Mutating a minibinder against a four-helix bundle protein

The starting design is a helical minibinder of 91 residues, set against a four-helix bundle protein from Gemmatimonas sp.

Starting design: MVEELDELFPDYREHFPERFEEARRKIEAGEFDEDLLAIAMHMAGFAVAMGNLKMQRFMEKIADEMEANGVDVSDYEIVQEVRERVRRAEQ

Target: MQNPTNLQVYHRAIDFAAAVHRLARRIRTADAPGLANQLARAAASIPANIAEGVGHPNPGRCPFHLGVAIASGFEVETHLRLARKIGCAVGTLDPVLDELDQIRRMLYTLREYNIRRLGRGTGAPDGAPLMTRQGAGRRGSGSGGKSLPPSP

Folding the sequences together gives this model.
């Protein structure tokens, strides 16, 4: 069990969620019913699942929760791009989308790291033994980390 | 298609039951529209994060159906990533 406050990606995800929350408050409900709430909720899910994953007393749960954080990141991107397409977004979204991309890259790396730490009966985290034998099997190398350079 | 969804996404159903049931309803009804979009992208992100190629192939089918129904999804990074990963696996 780790303290999430020691992780750079957690603090960046908190700041990101706050920025998205402020953006969401400026979305007019009449133009896009429910979009602002869905956007804010998806953004808050990112740091929440980082904390739940790394803070979980069972370390086998960490890769799953980090996967949920990653999925929530793609949901946030979808809401942001939809808000832009229907014209209800205020200001430019490029810096927000860029920060999201960086957070997702860090999450892939962190997830891969945690899979390797579980994986005494598992292959290396690279392409060929792409997943741990215990948790993920040996399949898609795209499960976190692999598609991103290492190092938070 | 819903049979494949039910088979491939049980963990998603467990953790996101409302999203799963709404996606299931729309897929069963053939409603590949913008109301499905955010759920589909979330499911695709989950599929990639889990590293499950069968889930990713399913999400590629969903993306193709959305485009066939007039919803342009080609600009979403997760769609580009799913299509690339599936293409690589088929080589």
């Amino acid at each position: 069990m780790q303290n999430p406050t020691n992780l750079q990606v957690y603090h960046r995800a908190i700041d990101f969620a706050a920025a998205v929350h402020r953006l969401a408050r400026r979305i007019r409900t009449a133009d896009a019913p429910g979009l602002a709430n869905q956007l804010a909720r998806a953004a808050a899910s990112i740091p929440a699942n980082i904390a739940e994953g790394v803070g979980h007393p069972n370390p086998g749960r960490c890769p799953f929760h980090l996967g949920v954080a990653i999925a929530s990141g793609f949901e946030v991107e979808t809401h942001l791009r939809l808000a832009r397409k229907i014209g209800c977004a205020v200001g430019t979204l490029d810096p927000v989308l860029d920060e999201l991309d960086q957070i997702r890259r860090m999450l892939y790396t962190l997830r891969e790291y945690n899979i390797r730490r579980l994986g005494r009966g598992t292959g290396a985290p690279d392409g060929a033994p792409l997943m741990t034998r215990q948790g993920a099997g040996r399949r898609g190398s795209g499960s976190g980390g692999k598609s991103l350079p290492p190092s938070p | 298609m819903v049979e494949e969804l039910d088979e491939l996404f049980p963990d998603y159903r467990e953790h996101f039951p409302e999203r799963f049931e709404e996606a299931r309803r729309k897929i069963e009804a053939g409603e590949f529209d913008e109301d499905l979009l955010a759920i589909a992208m979330h499911m695709a992100g989950f599929a990639v994060a889990m590293g499950n190629l069968k889930m990713q192939r399913f999400m590629e089918k969903i993306a193709d159906e959305m485009e066939a129904n007039g919803v342009d999804v080609s600009d979403y990074e997760i769609v580009q990533e799913v299509r690339e990963r599936v293409r690589r696996a088929e080589q």

Every structure and outcome here comes from computation rather than measurement.

The binder's third helix lies along the target. Its Leu37 and Met41 rest on target Thr78, His42 on Ala71 and Glu75, and Phe46 and Met50 on Phe64, while Ala49 sits against Gly67 and Ile70. On one flank, binder His15, Phe16 and Arg19 meet target Phe64, Val68 and Glu75, respectively. On the other, binder Tyr76 touches target Thr78 and Arg81, and binder Ile78 touches Phe74. Each variant is made from the best design so far, called the working design.

1. Glu81→Arg reverses a charge in the binder's fifth helix, where the glutamate has no lasting target contact. The model predicts essentially unaltered binding, so the mutation is not kept. The arginine reaches target Tyr108, but the pose shifts and binder Met50 leaves target Gly67, so gains and losses may cancel.

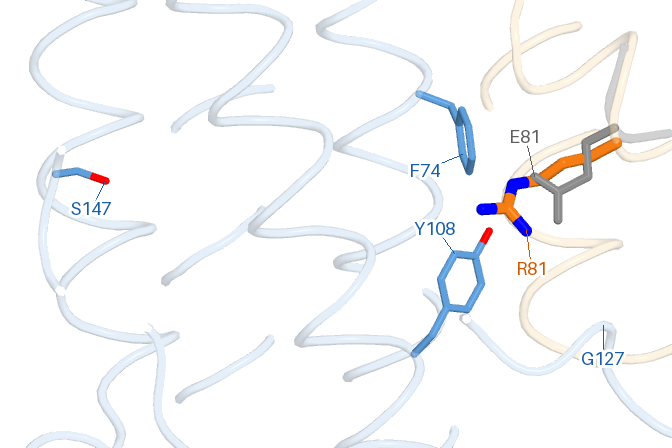
Glu81→Arg near target Phe74 and Tyr108, with the old side chain in gray, the new one in orange and target residues in blue. Each close-up shows one of several predicted models, with close polar atoms joined by dashes; only those that persist from model to model count as bonds in the text.

2. Met41→Gln + His42→Trp + Ala49→His alters the third helix where it meets target Thr78, Ala71, Glu75, Gly67 and Ile70. The binder bearing these mutations is predicted to fall far short of the working design and is dropped. It has no reliable placement. Larger rings at 42 and 49 may crowd the interface, but no single mutation can be blamed.

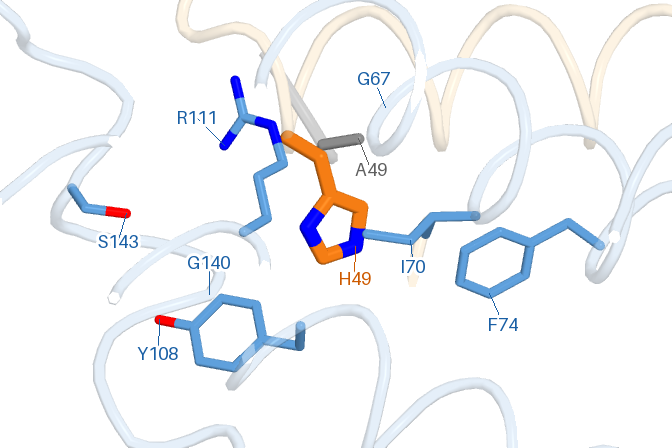
Ala49→His with target Gly67, Ile70 and Arg111.

3. Phe32→Leu + Ala49→Glu + Ile78→Glu changes a loop residue with no steady contact, the alanine on target Gly67 and Ile70, and the isoleucine on target Phe74. Computed scoring places the variant far below the working design, which stands. The pose is uncertain, plausibly because charged groups are costly to bury at two nonpolar contacts.

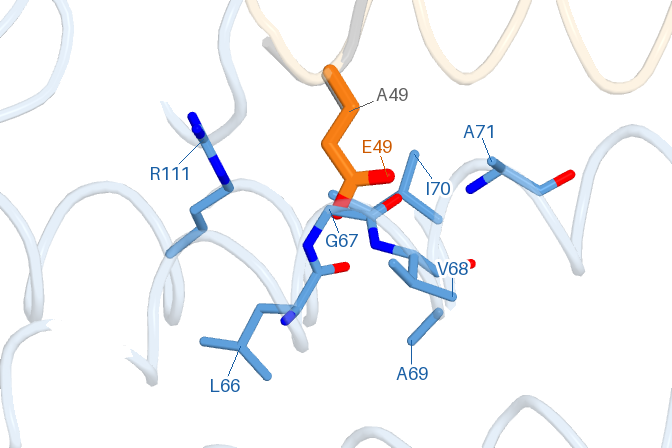
Ala49→Glu laid onto the earlier pose, beside target Gly67, Ile70 and Arg111.

4. Asp75→Glu lengthens a binder loop residue that has no regular partner on the target. The model predicts improved binding, and this becomes the working design. The pose shifts, and the glutamate forms a salt bridge with target Lys85. One extra methylene probably brings the same negative charge within reach of the lysine.

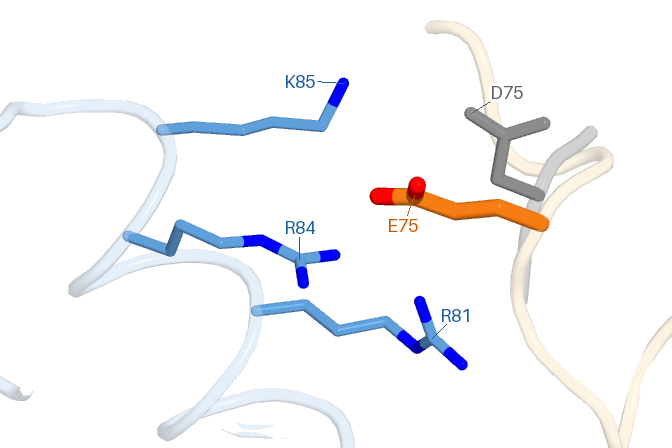
Asp75→Glu with target Arg81, Arg84 and Lys85.

5. Arg19→Gln + Met41→Val + Glu75→Asp changes the binder residues that pair with target Glu75, rest on Thr78 and pair with Lys85, respectively. This binder is predicted to underperform the working design by a wide margin and is set aside. No dependable pose emerges. Glutamine lacks arginine's charge and both other side chains are shortened, so several contacts may weaken together.

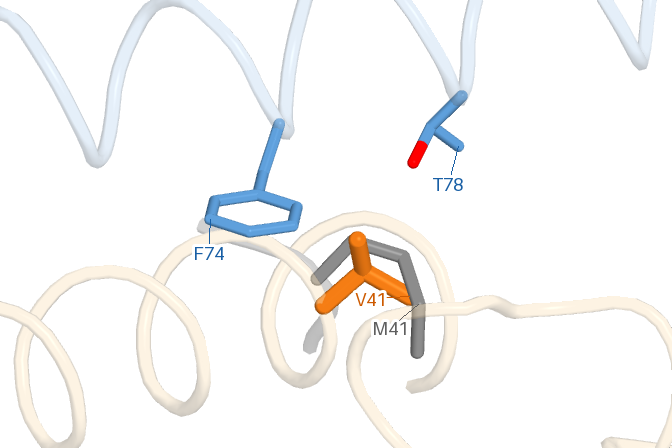
Met41→Val with target Phe74 and Thr78.

6. His15→Leu + His42→Tyr + Arg85→Val replaces one histidine on target Phe64, another on target Ala71 and Glu75, and an arginine without steady contact. Scoring puts its predicted binding far below the working design, so it is discarded. The model cannot place it confidently. As in variant 2, a larger ring at 42 is a suspect, though neither variant isolates it.

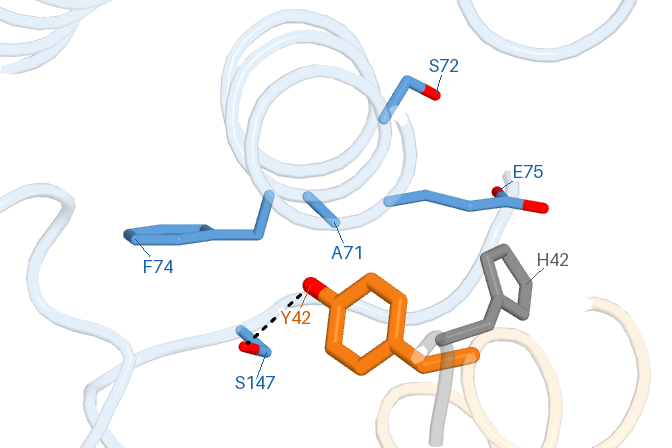
His42→Tyr with target Ala71, Ser72, Phe74 and Glu75.

7. Gly45→Arg + Ala49→Leu + Ile78→Leu changes a glycine that grazes target Ala71 and Phe74, the alanine on Gly67 and Ile70, and the isoleucine on Phe74. The model predicts severely impaired binding, and the working design stays. There is no trustworthy pose to inspect. Small residues let helices approach closely, so bulk at 45 and 49 may hold the proteins apart.

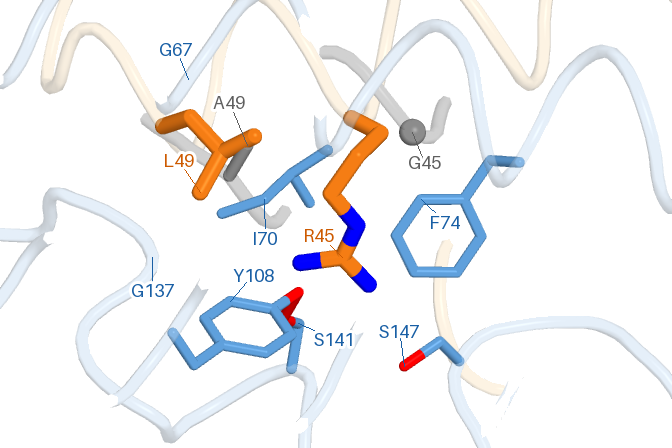
Ala49→Leu and Gly45→Arg with target Gly67, Ile70, Phe74 and Tyr108.

8. His42→Asn puts an amide in place of the ring lying on target Ala71 and Glu75. The binder bearing it is predicted to outperform the working design greatly, and takes its place. Asn42 keeps both contacts and adds a hydrogen bond to target Glu75. As the pose shifts, binder His15 reaches target Val68, Glu18 pairs with Arg41, and Arg19 settles against Glu75, although binder Glu77 loses its salt bridge to Arg104. A compact hydrogen-bond donor seems to let this whole flank seat better.

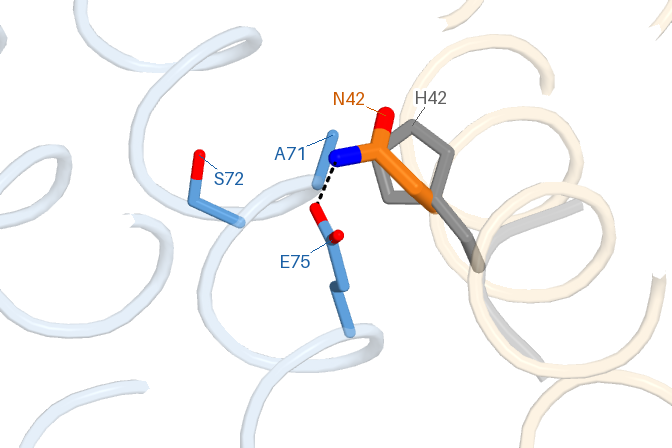
His42→Asn with target Ala71, Ser72 and Glu75.

9. Ile78→Val trims one carbon from the side chain on target Phe74. Computed scoring places it below the working design, so isoleucine stays. Valine still touches Phe74, and binder Glu77 regains target Arg104. The smaller side chain probably covers the aromatic ring less well, a loss the recovered salt bridge does not appear to repay.

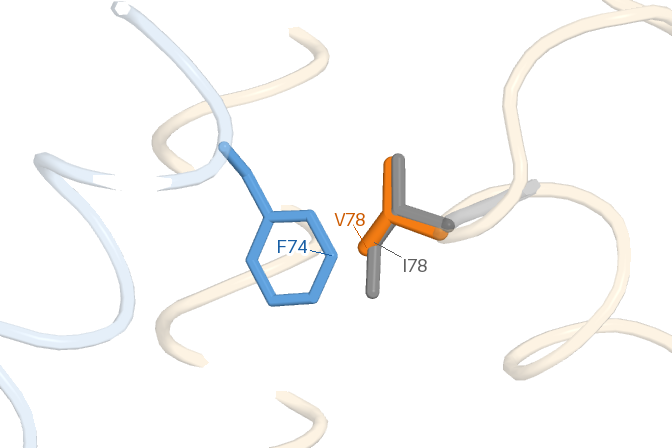
Ile78→Val beside target Phe74, with the old binder laid onto the new pose.

10. Arg19→Trp replaces a residue that lies against target Glu75 and forms a salt bridge with it, close to the like charge of target Arg41. Modelled binding is greatly impaired, and the mutation is rejected. No convincing pose remains. Tryptophan would remove any repulsion from Arg41, but losing the salt bridge and adding a rigid ring likely cost much more.

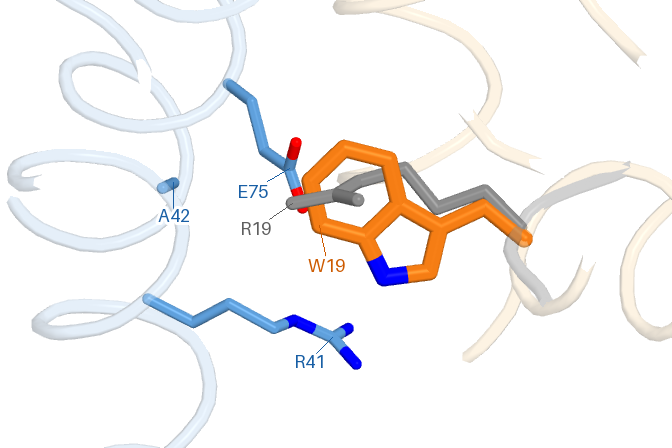
Arg19→Trp laid onto the earlier pose, near target Arg41, Ala42 and Glu75.

11. Gly45→Asn adds a side chain where the binder only brushes target Ala71 and Phe74. This binder is predicted to do far worse than the working design, so glycine stays. Its placement is unresolved, but the single mutation supports the idea that the helices leave little room here.

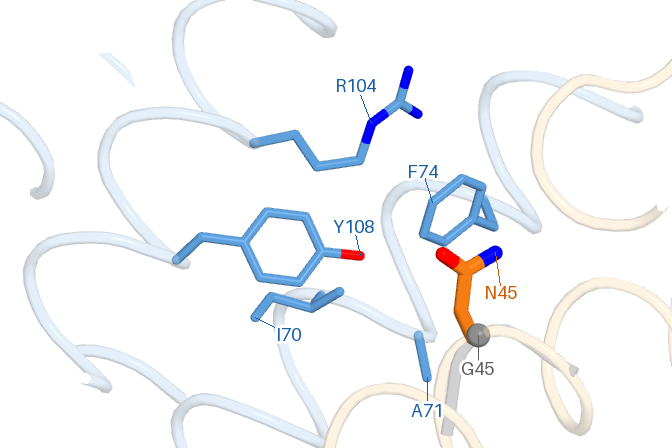
Gly45→Asn laid onto the earlier pose, near target Ile70, Ala71 and Phe74.

12. Ala49→Glu, now alone, changes a residue that touches target Gly67 and hydrogen-bonds through its backbone to Arg111. Scoring puts predicted binding far below the working design, and alanine is retained. The glutamate keeps those contacts, lies against target Ile70 and Arg111, and forms a salt bridge with the latter. However, the pose shifts and binder Met50 loses Gly67. The added contacts may come at the expense of a close fit.

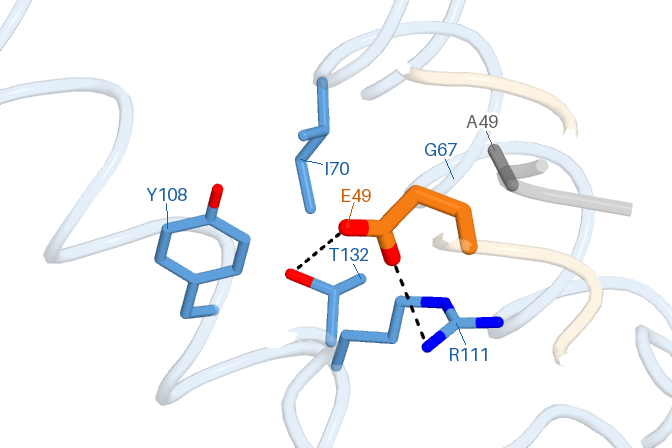
Ala49→Glu with target Gly67, Ile70, Tyr108 and Arg111.

13. Asn42→Ser + Glu75→Trp + Ile78→Val changes the hydrogen-bond partner of target Glu75, a binder loop residue with no steady contact in the current pose, and the isoleucine on target Phe74. The model predicts much weaker binding, and none is kept. The pose is unreliable. Valine was already unfavorable alone, and serine may be too short to reproduce asparagine's hydrogen bond.

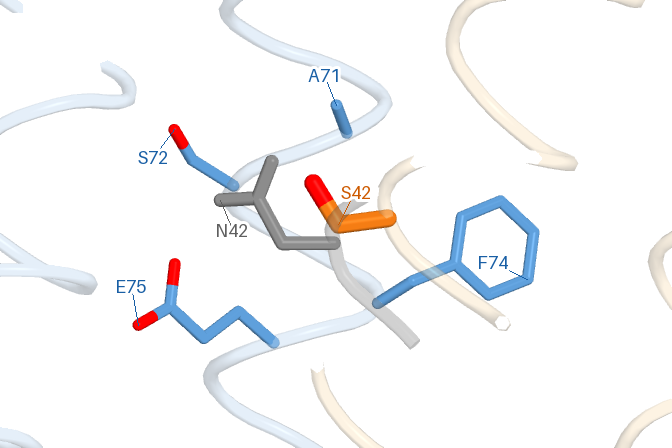
Asn42→Ser with target Ala71, Ser72, Phe74 and Glu75.

14. Gln56→Lys adds a positive charge in the binder's fourth helix, at a position without lasting target contact. The binder bearing it is predicted to underperform the working design badly and is dropped. Lysine has no steady partner either, and the contacts do not explain the result.

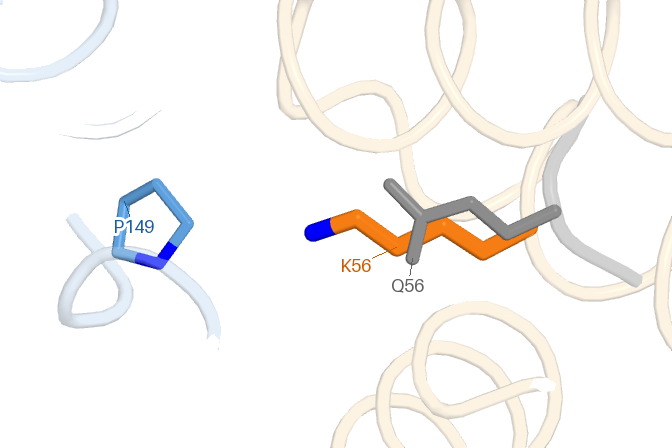
Gln56→Lys with target Pro149.

15. His15→Phe puts a nonpolar ring where histidine meets target Phe64 and Val68. Computed scoring places it above the working design, and it is carried forward. Phenylalanine keeps both contacts and adds target His65. In the shifted pose, binder Glu14 pairs with target Arg61 and Phe16 reaches Ala71, while binder Phe46 loses Phe64 and Ala49 loses Gly67. The benefit may come from nonpolar character or the new seating, and need not depend on ring size.

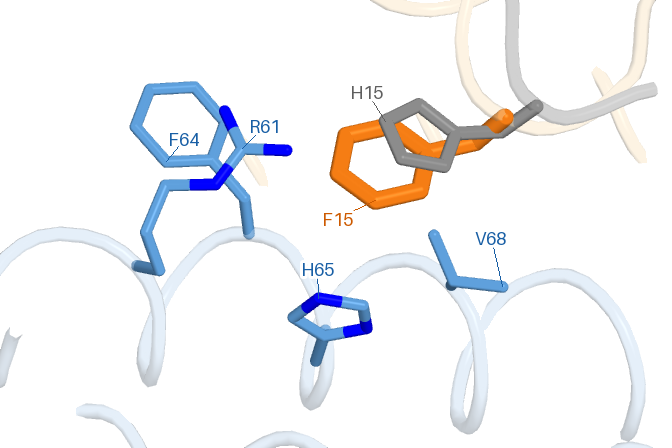
His15→Phe with target Arg61, Phe64, His65 and Val68.

16. Phe15→Ala + Arg19→Lys + Ala68→Lys changes the ring on target Phe64, His65 and Val68, the arginine paired with target Glu75, and a fourth-helix residue with no steady contact. The model predicts improved binding, so all three enter the working design. Ala15 touches only Phe64, which binder Glu14 now also contacts. Lys19 keeps the salt bridge without sitting close to target Arg41, and Lys68 finds no partner. Reduced repulsion could contribute, but the three effects cannot be separated.

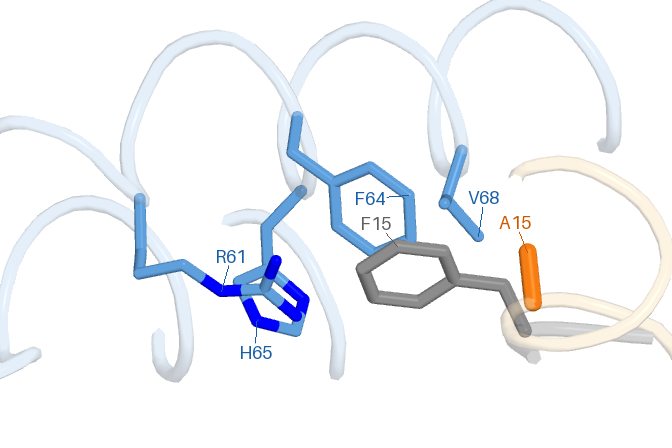
Phe15→Ala with target Arg61, Phe64, His65 and Val68.

17. Glu75→Gly removes the binder loop side chain that, in this pose, again pairs with target Lys85. This binder is predicted to perform like the working design, which is retained. Glycine just skims target Arg81, while binder Glu34 takes up a salt bridge with Lys85, perhaps compensating for the loss.

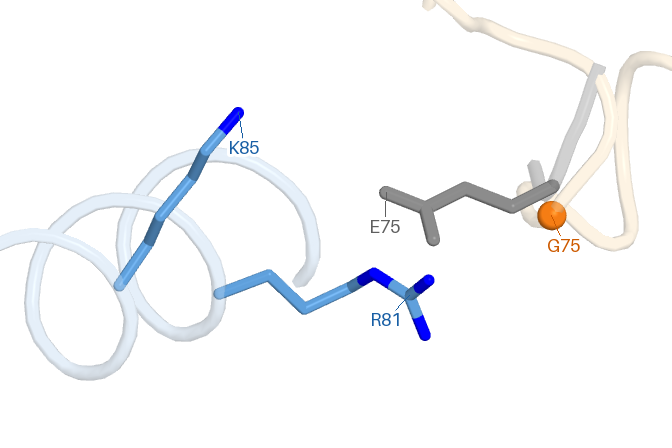
Binder Glu75→Gly with target Arg81 and Lys85.

The best design overall is variant 16, which differs from the start by His15→Ala + Arg19→Lys + His42→Asn + Ala68→Lys + Asp75→Glu. Its predicted binding is far better than that of the starting design, and its interface is modelled with confidence.

Final design: MVEELDELFPDYREAFPEKFEEARRKIEAGEFDEDLLAIAMNMAGFAVAMGNLKMQRFMEKIADEMEKNGVDVSEYEIVQEVRERVRRAEQ

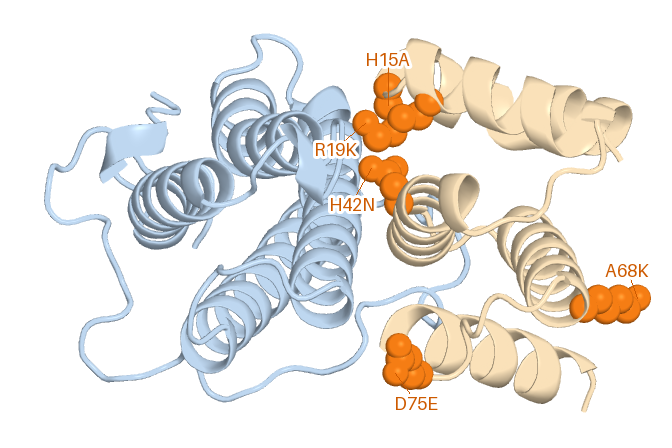
The final complex, with the target in pale blue, the binder in pale orange and side chains that differ from the start as orange spheres.

Against this target, the predictions favor a binder helix lying close along target Gly67, Ile70 and Ala71, with glycine at binder position 45 and alanine at 49. They favor meeting target Glu75 with both an asparagine hydrogen bond from 42 and a flexible positive side chain at 19. Around this center, binder Ile78 covers target Phe74, Phe46 and Met50 cover Phe64, Phe16 covers Val68, and Leu37, Met41 and Tyr76 gather on Thr78. Binder position 15 appears to suit a nonpolar residue, which need not be large.

At the rim, binder glutamates 14, 18 and 75 pair with target Arg61, Arg41 and Lys85, though the last glutamate appears replaceable. The predictions disfavor enlarging 45 or 49, even to gain a salt bridge, as well as shortening Ile78, placing tryptophan at 19 and, for unexplained reasons, placing lysine at 56. Large rings at 42 also look risky, although they appear only alongside other mutations.